# Fitting an antibody around a lysine on a Nonomuraea DUF4286 protein

A lysine at the end of a helix sat at the center of this site on a DUF4286 family protein from Nonomuraea. An antibody Fv was modeled against it, and each trial mutated the best design so far, called the current lead. All structures were computed, so every effect on binding should be read as a prediction rather than a measurement.

Target sequence: MTKRPGVMVAMFDIPDSLDEEFNTWYEEEHIPEKIGRVPGFLSARRYKALDGRPNYLCIYELEDVSVVDNPDYQQNYRNGTVTTERMKAKAKTFYRNVYVQIHEAANGLPLPE

Starting antibody: VH: EVQLVQSGAEVKKPGESLKISCKGSGYTFTDDWMHWVRQAPGQRLEWMGSIYVYSGDPAYNQKFKDRFVFSLDTSVSTAYLQISSLKAEDTAVYYCARNDGPALDYWGQGTTVTVSS VL: DIQMTQSPSSVSASVGDRVTITCSASQGINGYLNWYQQKPGKAPKLLIYHASYLESGVPSRFSGSGSGTDFTLTISSLQPEDFATYYCQYFEPEISTFGGGTKLEIK

Modelled complex:
């Protein structure tokens, strides 16, 4: 069966005074709940906006976009830890979606892991 | 200690306007959302909307987007609810409440508004 | 919009009784459901958040359960101070809906 690689994209607006707590939670708890725990989450890359809002972006590379239908992923997404639900409720979620890859071009460098 | 202190009771006539204040203390005011909840006499709680205090972006329950305006003065840690063109049906207790997580954990004492001829 | 249906609308019970109050959402709400207690003339008090987490300082006789669209609040042994109105709430920061309330009265 042909795999359908893609990404999951999430963008958040976080008050500046919460940056440290948000980044610690994201990197030490939120990403590890997926990377290494849910098969098919290949990598996570986090970005901070140079200017403006939303100020945070996370892109997960997916082996196959069907990984978001995995029951363990869905359970974690719906029933986060106390810290996860606190962060999600304080943030302004700007955007979250899953995209299937429809084209790829590369300059010969290894793709990020 | 977290506290939300609202302005006092109001008695108004139809067609007038009012502005309710909600002053927060004991926390970083811009870290949380502020919510407004209405309760008419003998009726259920009614969520009116919220405001993202950091940027001042409101989200209104569609029922309340017409005559109800949320605003802030973050220099004095205060949220405001403005009601214009008051109607008798606006008679209610109005609460402010904040969320430091997925629920409204602290509430103001409520502001009673009476609109009568 | 998500509608919240709470039942019963009222219940009479005695001190020591076990009471269960239910709340149904018109569609799945991902466990984003809170429970509040309100006494006459007072602001609501948070009891349970995200379906089943007990708020700090709330007695352990209160518990919440459920998933999908159906949720319950249970009081395992009623105390005199528990006679109040109880509300469920679907909650997200930008959208929320309260249930119609359940009045718990002394029998």
């Amino acid at each position: 069966m042909t795999k359908r690689p893609g990404v999951m994209v999430a963008m958040f607006d976080i008050p500046d005074s919460l940056d440290e707590e948000f980044n610690t939670w994201y990197e030490e708890e939120h990403i590890p709940e997926k990377i290494g725990r849910v098969p098919g989450f290949l990598s996570a890359r986090r970005y901070k906006a140079l200017d403006g809002r939303p100020n945070y972006l996370c892109i997960y590379e997916l082996e196959d976009v069907s990984v978001v239908d995995n029951p363990d992923y869905q359970q974690n997404y719906r029933n986060g830890t106390v810290t996860t639900e606190r962060m999600k409720a304080k943030a302004k979620t700007f955007y979250r979606n899953v995209y299937v890859q429809i084209h790829e071009a590369a300059n010969g460098l290894p793709l990020p892991e | 200690e977290v506290q939300l202190v609202q302005s006092g009771a109001e008695v108004k006539k139809p067609g007038e306007s009012l502005k309710i204040s909600c002053k927060g203390s004991g926390y970083t005011f811009t870290d949380d959302w502020m919510h407004w909840v209405r309760q008419a006499p003998g009726q259920r709680l009614e969520w009116m909307g919220s405001i993202y205090v950091y940027s001042g972006d409101p989200a209104y329950n569609q029922k309340f987007k017409d005559r109800f305006v949320f605003s802030l003065d973050t220099s004095v840690s205060t949220a405001y609810l403005q009601i214009s063109s008051l109607k008798a049906e606006d008679t209610a207790v109005y609460y402010c409440a904040r969320n430091d997580g997925p629920a409204l954990d602290y509430w103001g004492q409520g502001t009673t508004v009476t609109v009568s001829s | 919009d998500i509608q919240m249906t709470q039942s019963p609308s009222s219940v009479s019970a005695s001190v020591g009784d076990r009471v269960t109050i239910t709340c149904s959402a018109s569609q799945g709400i991902n466990g984003y459901l809170n429970w509040y207690q309100q006494k006459p003339g007072k602001a609501p008090k948070l009891l349970i958040y995200h379906a089943s987490y007990l708020e700090s300082g709330v007695p352990s006789r209160f518990s919440g359960s459920g998933s999908g669209t159906d949720f319950t609040l249970t009081i395992s042994s009623l105390q005199p101070e528990d006679f109040a109105t109880y509300y469920c709430q679907y909650f997200e920061p930008e959208i929320s809906t309260f249930g119609g309330g359940t009045k718990l009265e002394i029998k």

HC and LC mark the antibody's heavy and light chains, each numbered sequentially, and residues without a prefix belong to the target. At the start, the central lysine, K90, formed salt bridges with HC D32 and HC D100. Heavy-chain aromatics covered P15 and K92, while the light chain met the helix around V82 and E85.

## Trial 1: HC P102V/LC Y53R

HC P102 in CDR-H3 rested against E85 and A89, and LC Y53 in CDR-L2 lay on V82. Changing them to valine and arginine was predicted to impair binding.

The valine touched E85 and R86, the arginine stayed on V82, and HC W33 lost its hydrogen bond to the K90 backbone. Removing a rigid proline may have shifted the interface, although neither mutation was tested alone.

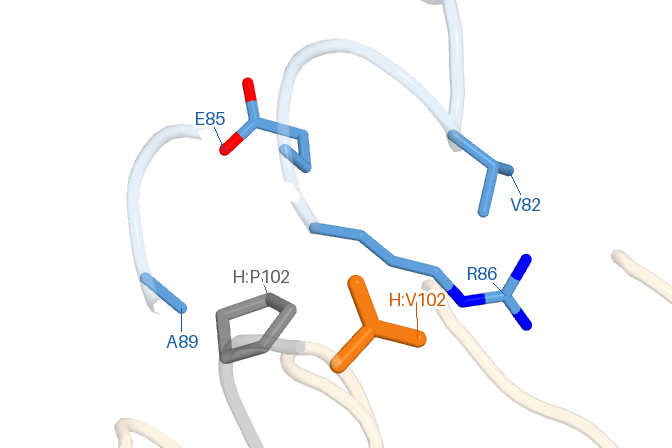
HC P102V is shown with the old side chain in gray, the new one in orange, and target V82, E85, R86 and A89 in blue. These views use one predicted model apiece and draw its polar contacts as dashes; the discussion ignores those that don't recur across predictions.

## Trial 2: HC Y52F/LC Y32W

HC Y52 in CDR-H2 touched D13, P15 and K92 and hydrogen-bonded to the D13 backbone, while LC Y32 bonded to K88. With phenylalanine and tryptophan in their places, the predicted effect was negative.

Phenylalanine kept the packing but had no hydroxyl for the backbone bond, and tryptophan bonded to E85 instead of K88. Either change could account for the decline.

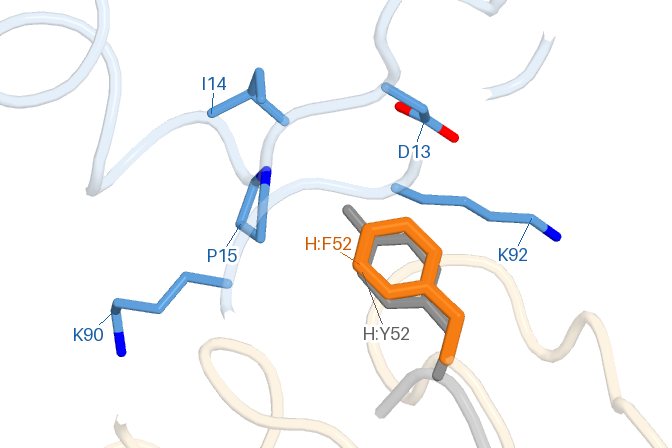
HC Y52F is shown with target D13, I14, P15, K90 and K92.

## Trial 3: HC T30I/LC I95R

HC T30 only grazed P15, and LC I95 had no lasting contact with the target. Isoleucine and arginine at these positions were predicted to be harmless but no help, so neither was kept.

The new side chains remained just as peripheral, which probably explains the indifference.

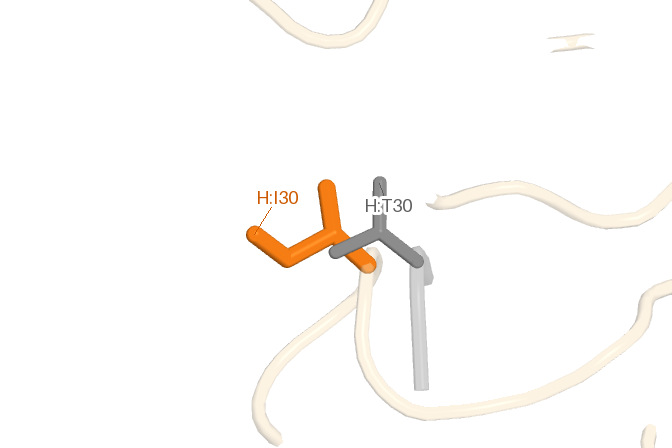
HC T30I is shown with no target residue near enough to draw.

## Trial 4: LC Y53F

This mutation removed the hydroxyl from the ring lying on V82. Predicted binding was essentially unchanged, and the current lead stayed.

Phenylalanine still covered V82, suggesting that the ring was what this nonpolar spot needed.

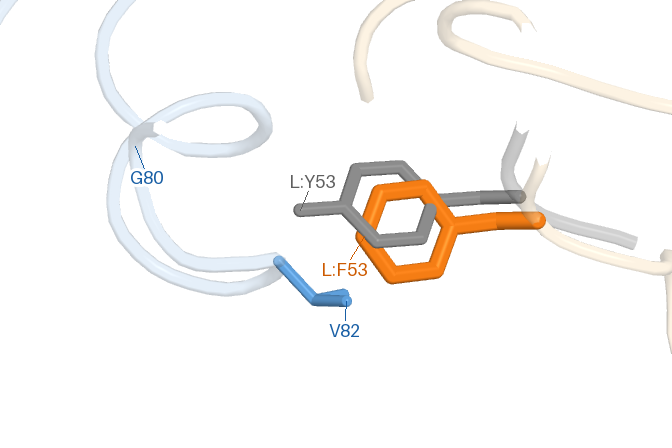
LC Y53F is shown beside target G80 and V82.

## Trial 5: HC Y54T

HC Y54 leaned on P15 and R53 and hydrogen-bonded to D16 and R53. Threonine here was predicted to diminish binding sharply.

The variant could not be placed reliably on the target. Threonine also carries a hydroxyl, but it probably lacked the reach and broad surface of tyrosine.

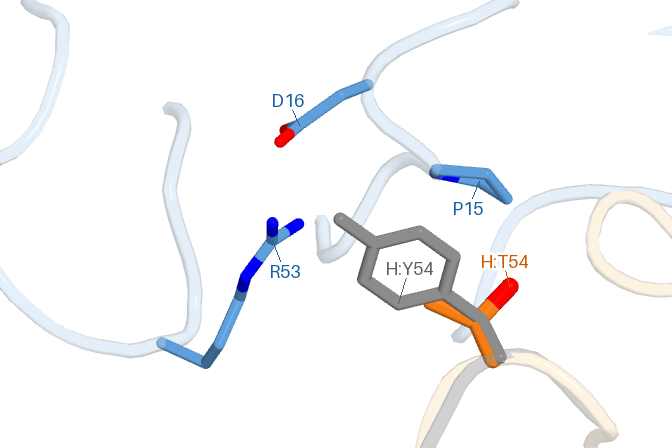
HC Y54T is laid onto the earlier design's pose, near target P15, D16 and R53.

## Trial 6: HC D31Y/HC Y52W

HC D31 in CDR-H1, which bonded to S17 and touched L18, became tyrosine. HC Y52, against D13, P15 and K92, became tryptophan. The predicted effect was strongly negative.

No dependable complex emerged. Enlarging both residues may have crowded the interface, but this trial could not separate their effects.

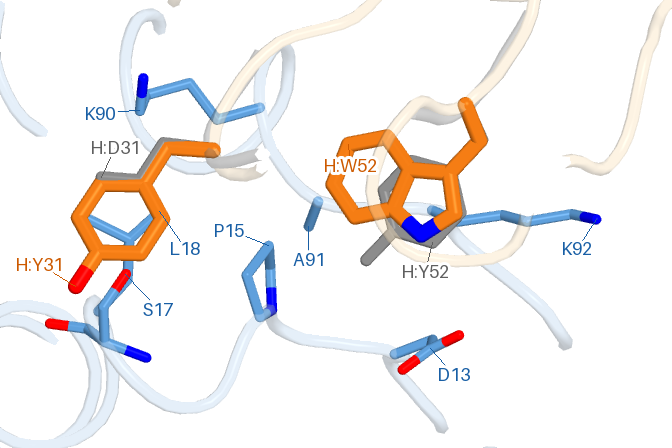
HC D31Y/HC Y52W is laid onto the earlier design's pose, with target D13, P15, S17, L18, K90, A91 and K92.

## Trial 7: HC Y52W/LC H50Y

Tryptophan again replaced HC Y52 over D13, P15 and K92. Tyrosine replaced LC H50, which touched and hydrogen-bonded to E85. The pair was predicted to improve binding and became the current lead.

HC W52 extended its packing to I14 and bonded to the backbone of K90 instead of D13. LC Y50 kept the E85 contacts, and LC Y32 now engaged E85 too. Broader aromatic coverage plausibly helped, though the credit could not be divided. Since tryptophan fitted here, the loss in trial 6 probably involved HC D31Y.

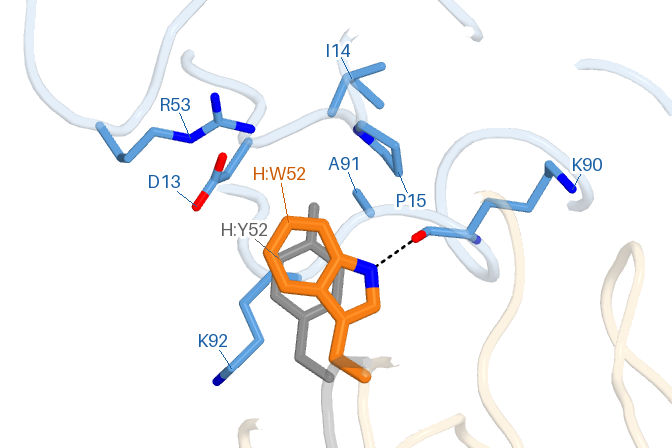
HC Y52W is shown among target D13, I14, P15, R53, K90, A91 and K92.

## Trial 8: HC P102M/LC N30L

In the current lead, HC P102 touched E85 and LC N30 had no stable partner. Methionine and leucine in their places were predicted to be very harmful.

Methionine reached E85 and R86, and leucine found R78, but HC W33 lost its hold on K90 and K92. Both trials that replaced the proline disturbed HC W33, hinting that a stiff CDR-H3 helped position it. New contacts at the edge may not repay losses at the center.

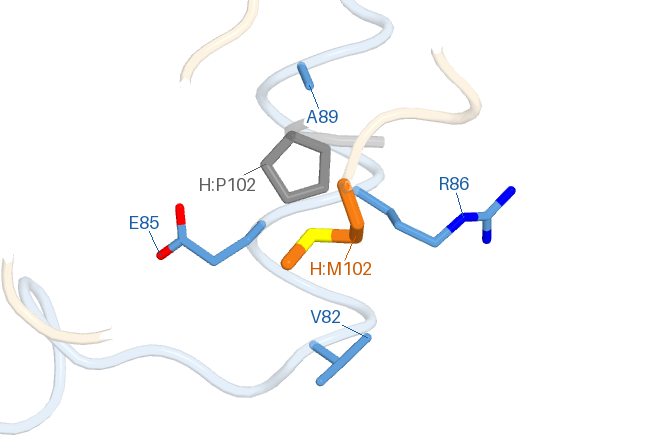
HC P102M is shown with target V82, E85, R86 and A89.

## Trial 9: HC T30L

HC T30 brushed P15 and S17. Leucine made no appreciable difference to predicted binding and was not retained.

Like isoleucine earlier, it only skimmed P15, apparently finding little surface to bury.

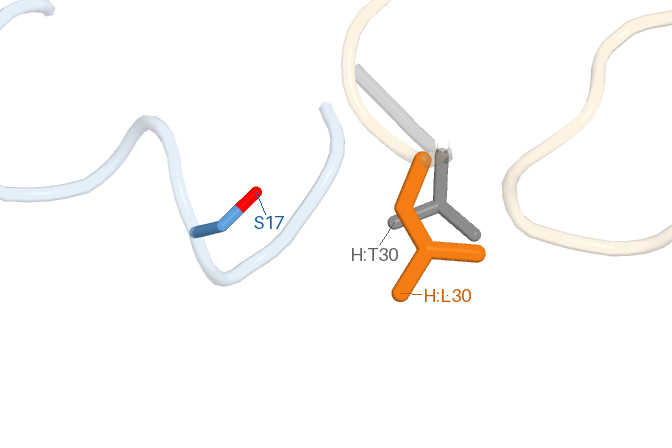
HC T30L is shown near target S17.

## Trial 10: HC D32R

Arginine reversed the charge of HC D32, a salt-bridge partner of K90. This was predicted to impair binding severely.

The model gave no trustworthy arrangement of the complex. The likely cause was a long, positive side chain facing a lysine, turning attraction into repulsion.

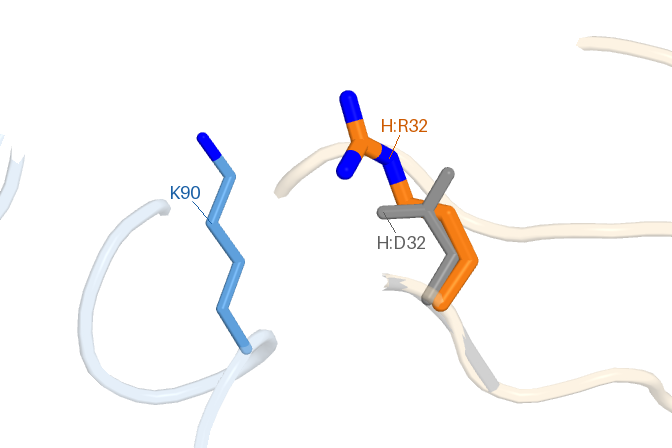
HC D32R is shown with target K90.

## Trial 11: HC D32E/LC Y32Q

Glutamate lengthened the acid paired with K90, while glutamine replaced the LC Y32 ring that touched and bonded to E85. Together they were predicted to diminish binding greatly.

The binding geometry was too uncertain to read. Keeping the charge did not suffice for this pair, perhaps because of the extra length, the missing ring, or both.

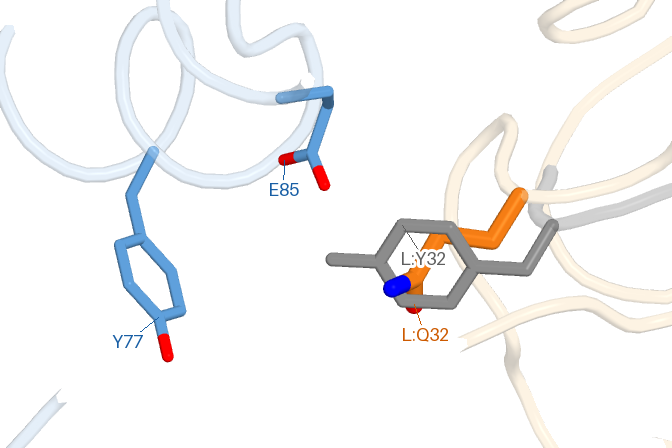
LC Y32Q is shown with target Y77 and E85.

## Trial 12: HC D31Q

HC D31, still bonded to S17 and touching L18, became the longer, uncharged glutamine. The predicted effect was neutral, leaving the current lead in place.

Glutamine lay against S17 and L18 and bonded to the S17 backbone, and HC T30 gained a bond to S17. These contacts brought no evident advantage.

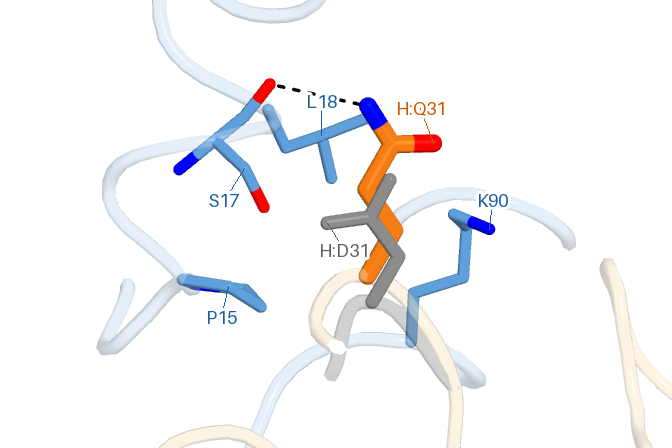
HC D31Q is shown with target P15, S17, L18 and K90.

## Trial 13: HC D31N

The same aspartate beside S17 and L18 next became asparagine. This mutation was predicted to boost binding and was carried forward.

Asparagine preserved the original contacts, and HC T30 again bonded to S17. Because glutamine had also produced that bond, it could not explain the gain alone. The position may have suited a neutral residue of aspartate's size, with glutamine a little long and tyrosine too bulky.

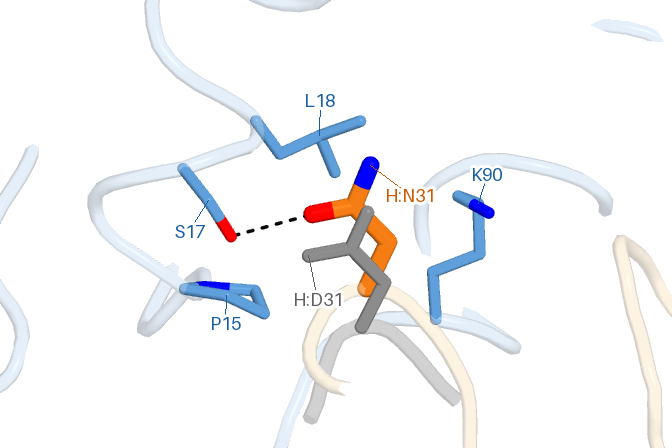
HC D31N is shown with target P15, S17, L18 and K90.

## Trial 14: LC Y53K

Lysine replaced the tyrosine covering V82. The predicted effect was heavily negative.

The lysine made no persistent target contact, and both HC T30 and HC W33 lost interactions. A flexible, charged side chain was probably a poor cover for valine, consistent with the tolerated phenylalanine and the setback involving arginine.

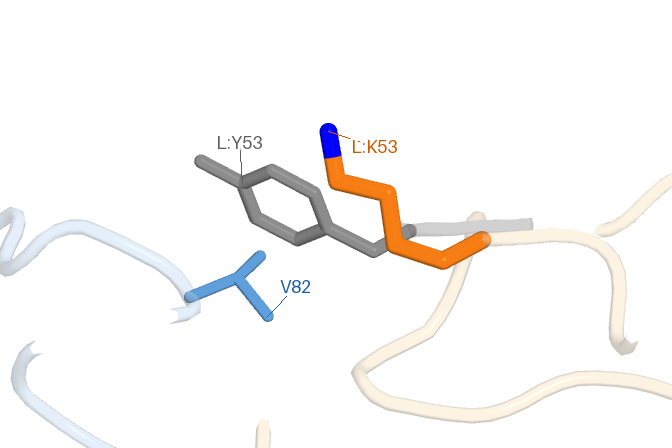
LC Y53K is shown beside target V82.

## Trial 15: HC D57N

HC D57 lay against K92, with which it had formed a salt bridge in the starting design. Converting it to asparagine was predicted to be highly harmful.

No reliable placement was found. The shape had hardly changed, so lost attraction to K92 was the likeliest cause. The same substitution had suited HC position 31, whose partners were uncharged.

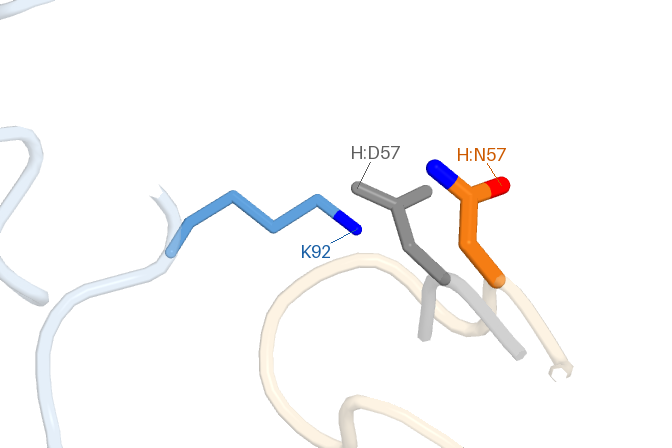
HC D57N is shown with target K92.

## Trial 16: HC D100Q/LC Y50H

HC D100, which formed salt bridges with R86 and K90, became glutamine. LC Y50, now on V82 and E85, returned to histidine. The combination was predicted to impair binding drastically.

Its contacts could not be assigned with confidence. Neutralizing an acid between basic residues was plausibly costly, although the histidine may have contributed.

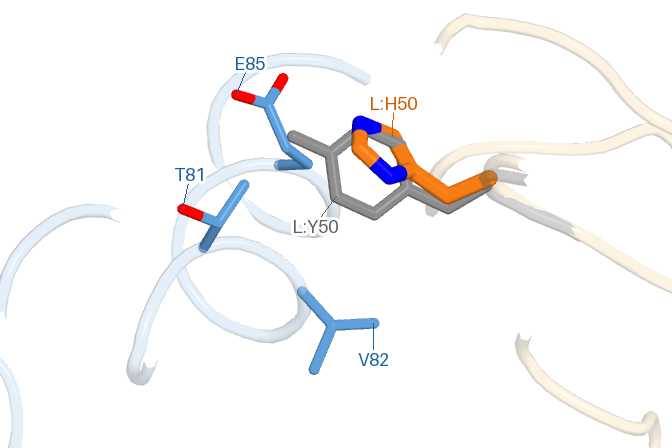
LC Y50H is laid onto the earlier design's pose, near target T81, V82 and E85.

## Trial 17: HC N31D/LC Y50H

HC N31, on S17 and L18, and LC Y50, on V82 and E85, both reverted to their starting residues. This was predicted to diminish binding.

Aspartate kept its partners and added a backbone hydrogen bond to K90, but histidine touched only E85. HC T30 let go of S17, and LC Y32 of E85. Undoing trial 13 could have been enough to cause a decline, so the histidine's share remained unclear.

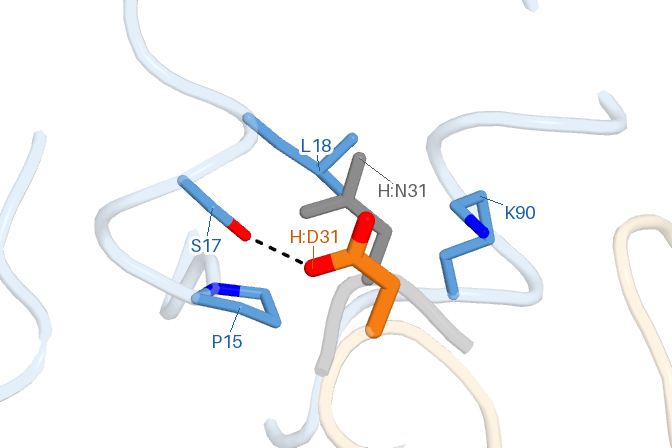
HC N31D is shown with target P15, S17, L18 and K90.

## Trial 18: HC W52F/LC Y50H

HC W52 spanned D13, I14, P15 and K92 and bonded to the K90 backbone. It became phenylalanine, while LC Y50, on V82 and E85, became histidine. The predicted effect was strongly negative.

The variant had no convincing fit to the target. Phenylalanine is smaller and its ring has no hydrogen-bond donor, which may explain why both trials containing it at this position fared poorly, though neither isolated it.

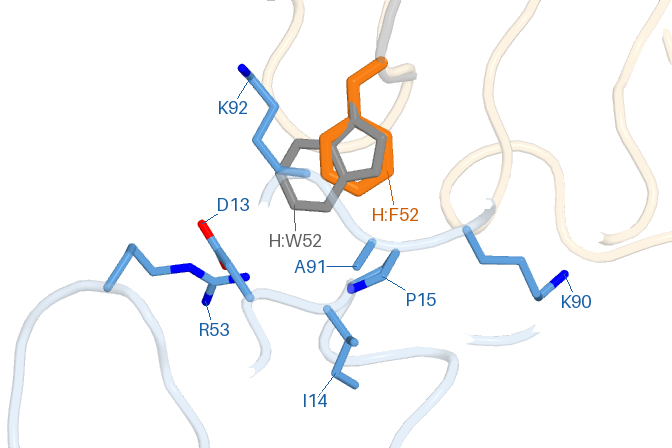
HC W52F is laid onto the earlier design's pose, among target D13, I14, P15, R53, K90, A91 and K92.

## The resulting design and what the target favored

The best design came from trial 13 and carried HC D31N/HC Y52W/LC H50Y. These mutations were predicted to improve binding greatly over the start, with moderate confidence in the modeled interface.

Final antibody: VH: EVQLVQSGAEVKKPGESLKISCKGSGYTFTNDWMHWVRQAPGQRLEWMGSIWVYSGDPAYNQKFKDRFVFSLDTSVSTAYLQISSLKAEDTAVYYCARNDGPALDYWGQGTTVTVSS VL: DIQMTQSPSSVSASVGDRVTITCSASQGINGYLNWYQQKPGKAPKLLIYYASYLESGVPSRFSGSGSGTDFTLTISSLQPEDFATYYCQYFEPEISTFGGGTKLEIK

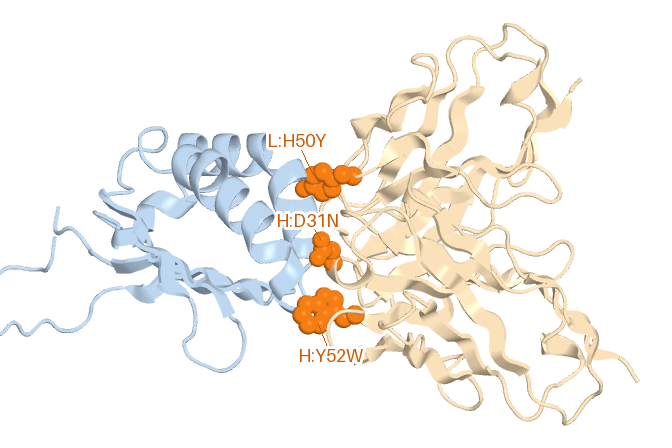
The final complex is shown with the target in pale blue, the antibody in pale orange, and side chains that differ from the start as orange spheres.

The predictions favored acids facing the target's basic cluster: HC D32 at K90, HC D100 between R86 and K90, and HC D57 beside K92. Around these they favored large aromatics, with HC W33 on K90 and K92, HC W52 reaching from D13 to K92, and HC Y54 on P15 and D16. A compact, neutral amide at HC position 31 best suited S17 and L18.

Along the helix, the preferred design held tyrosines at LC positions 32 and 50 against E85 and retained HC P102. At LC position 53, either tyrosine or phenylalanine served to cover V82. Extra hydrophobicity at HC position 30 offered no predicted benefit. The predictions argued against neutralizing or reversing the central acids, shrinking the contacting aromatics, putting a positive charge on V82, and, less certainly, replacing the CDR-H3 proline or adding bulk at HC position 31.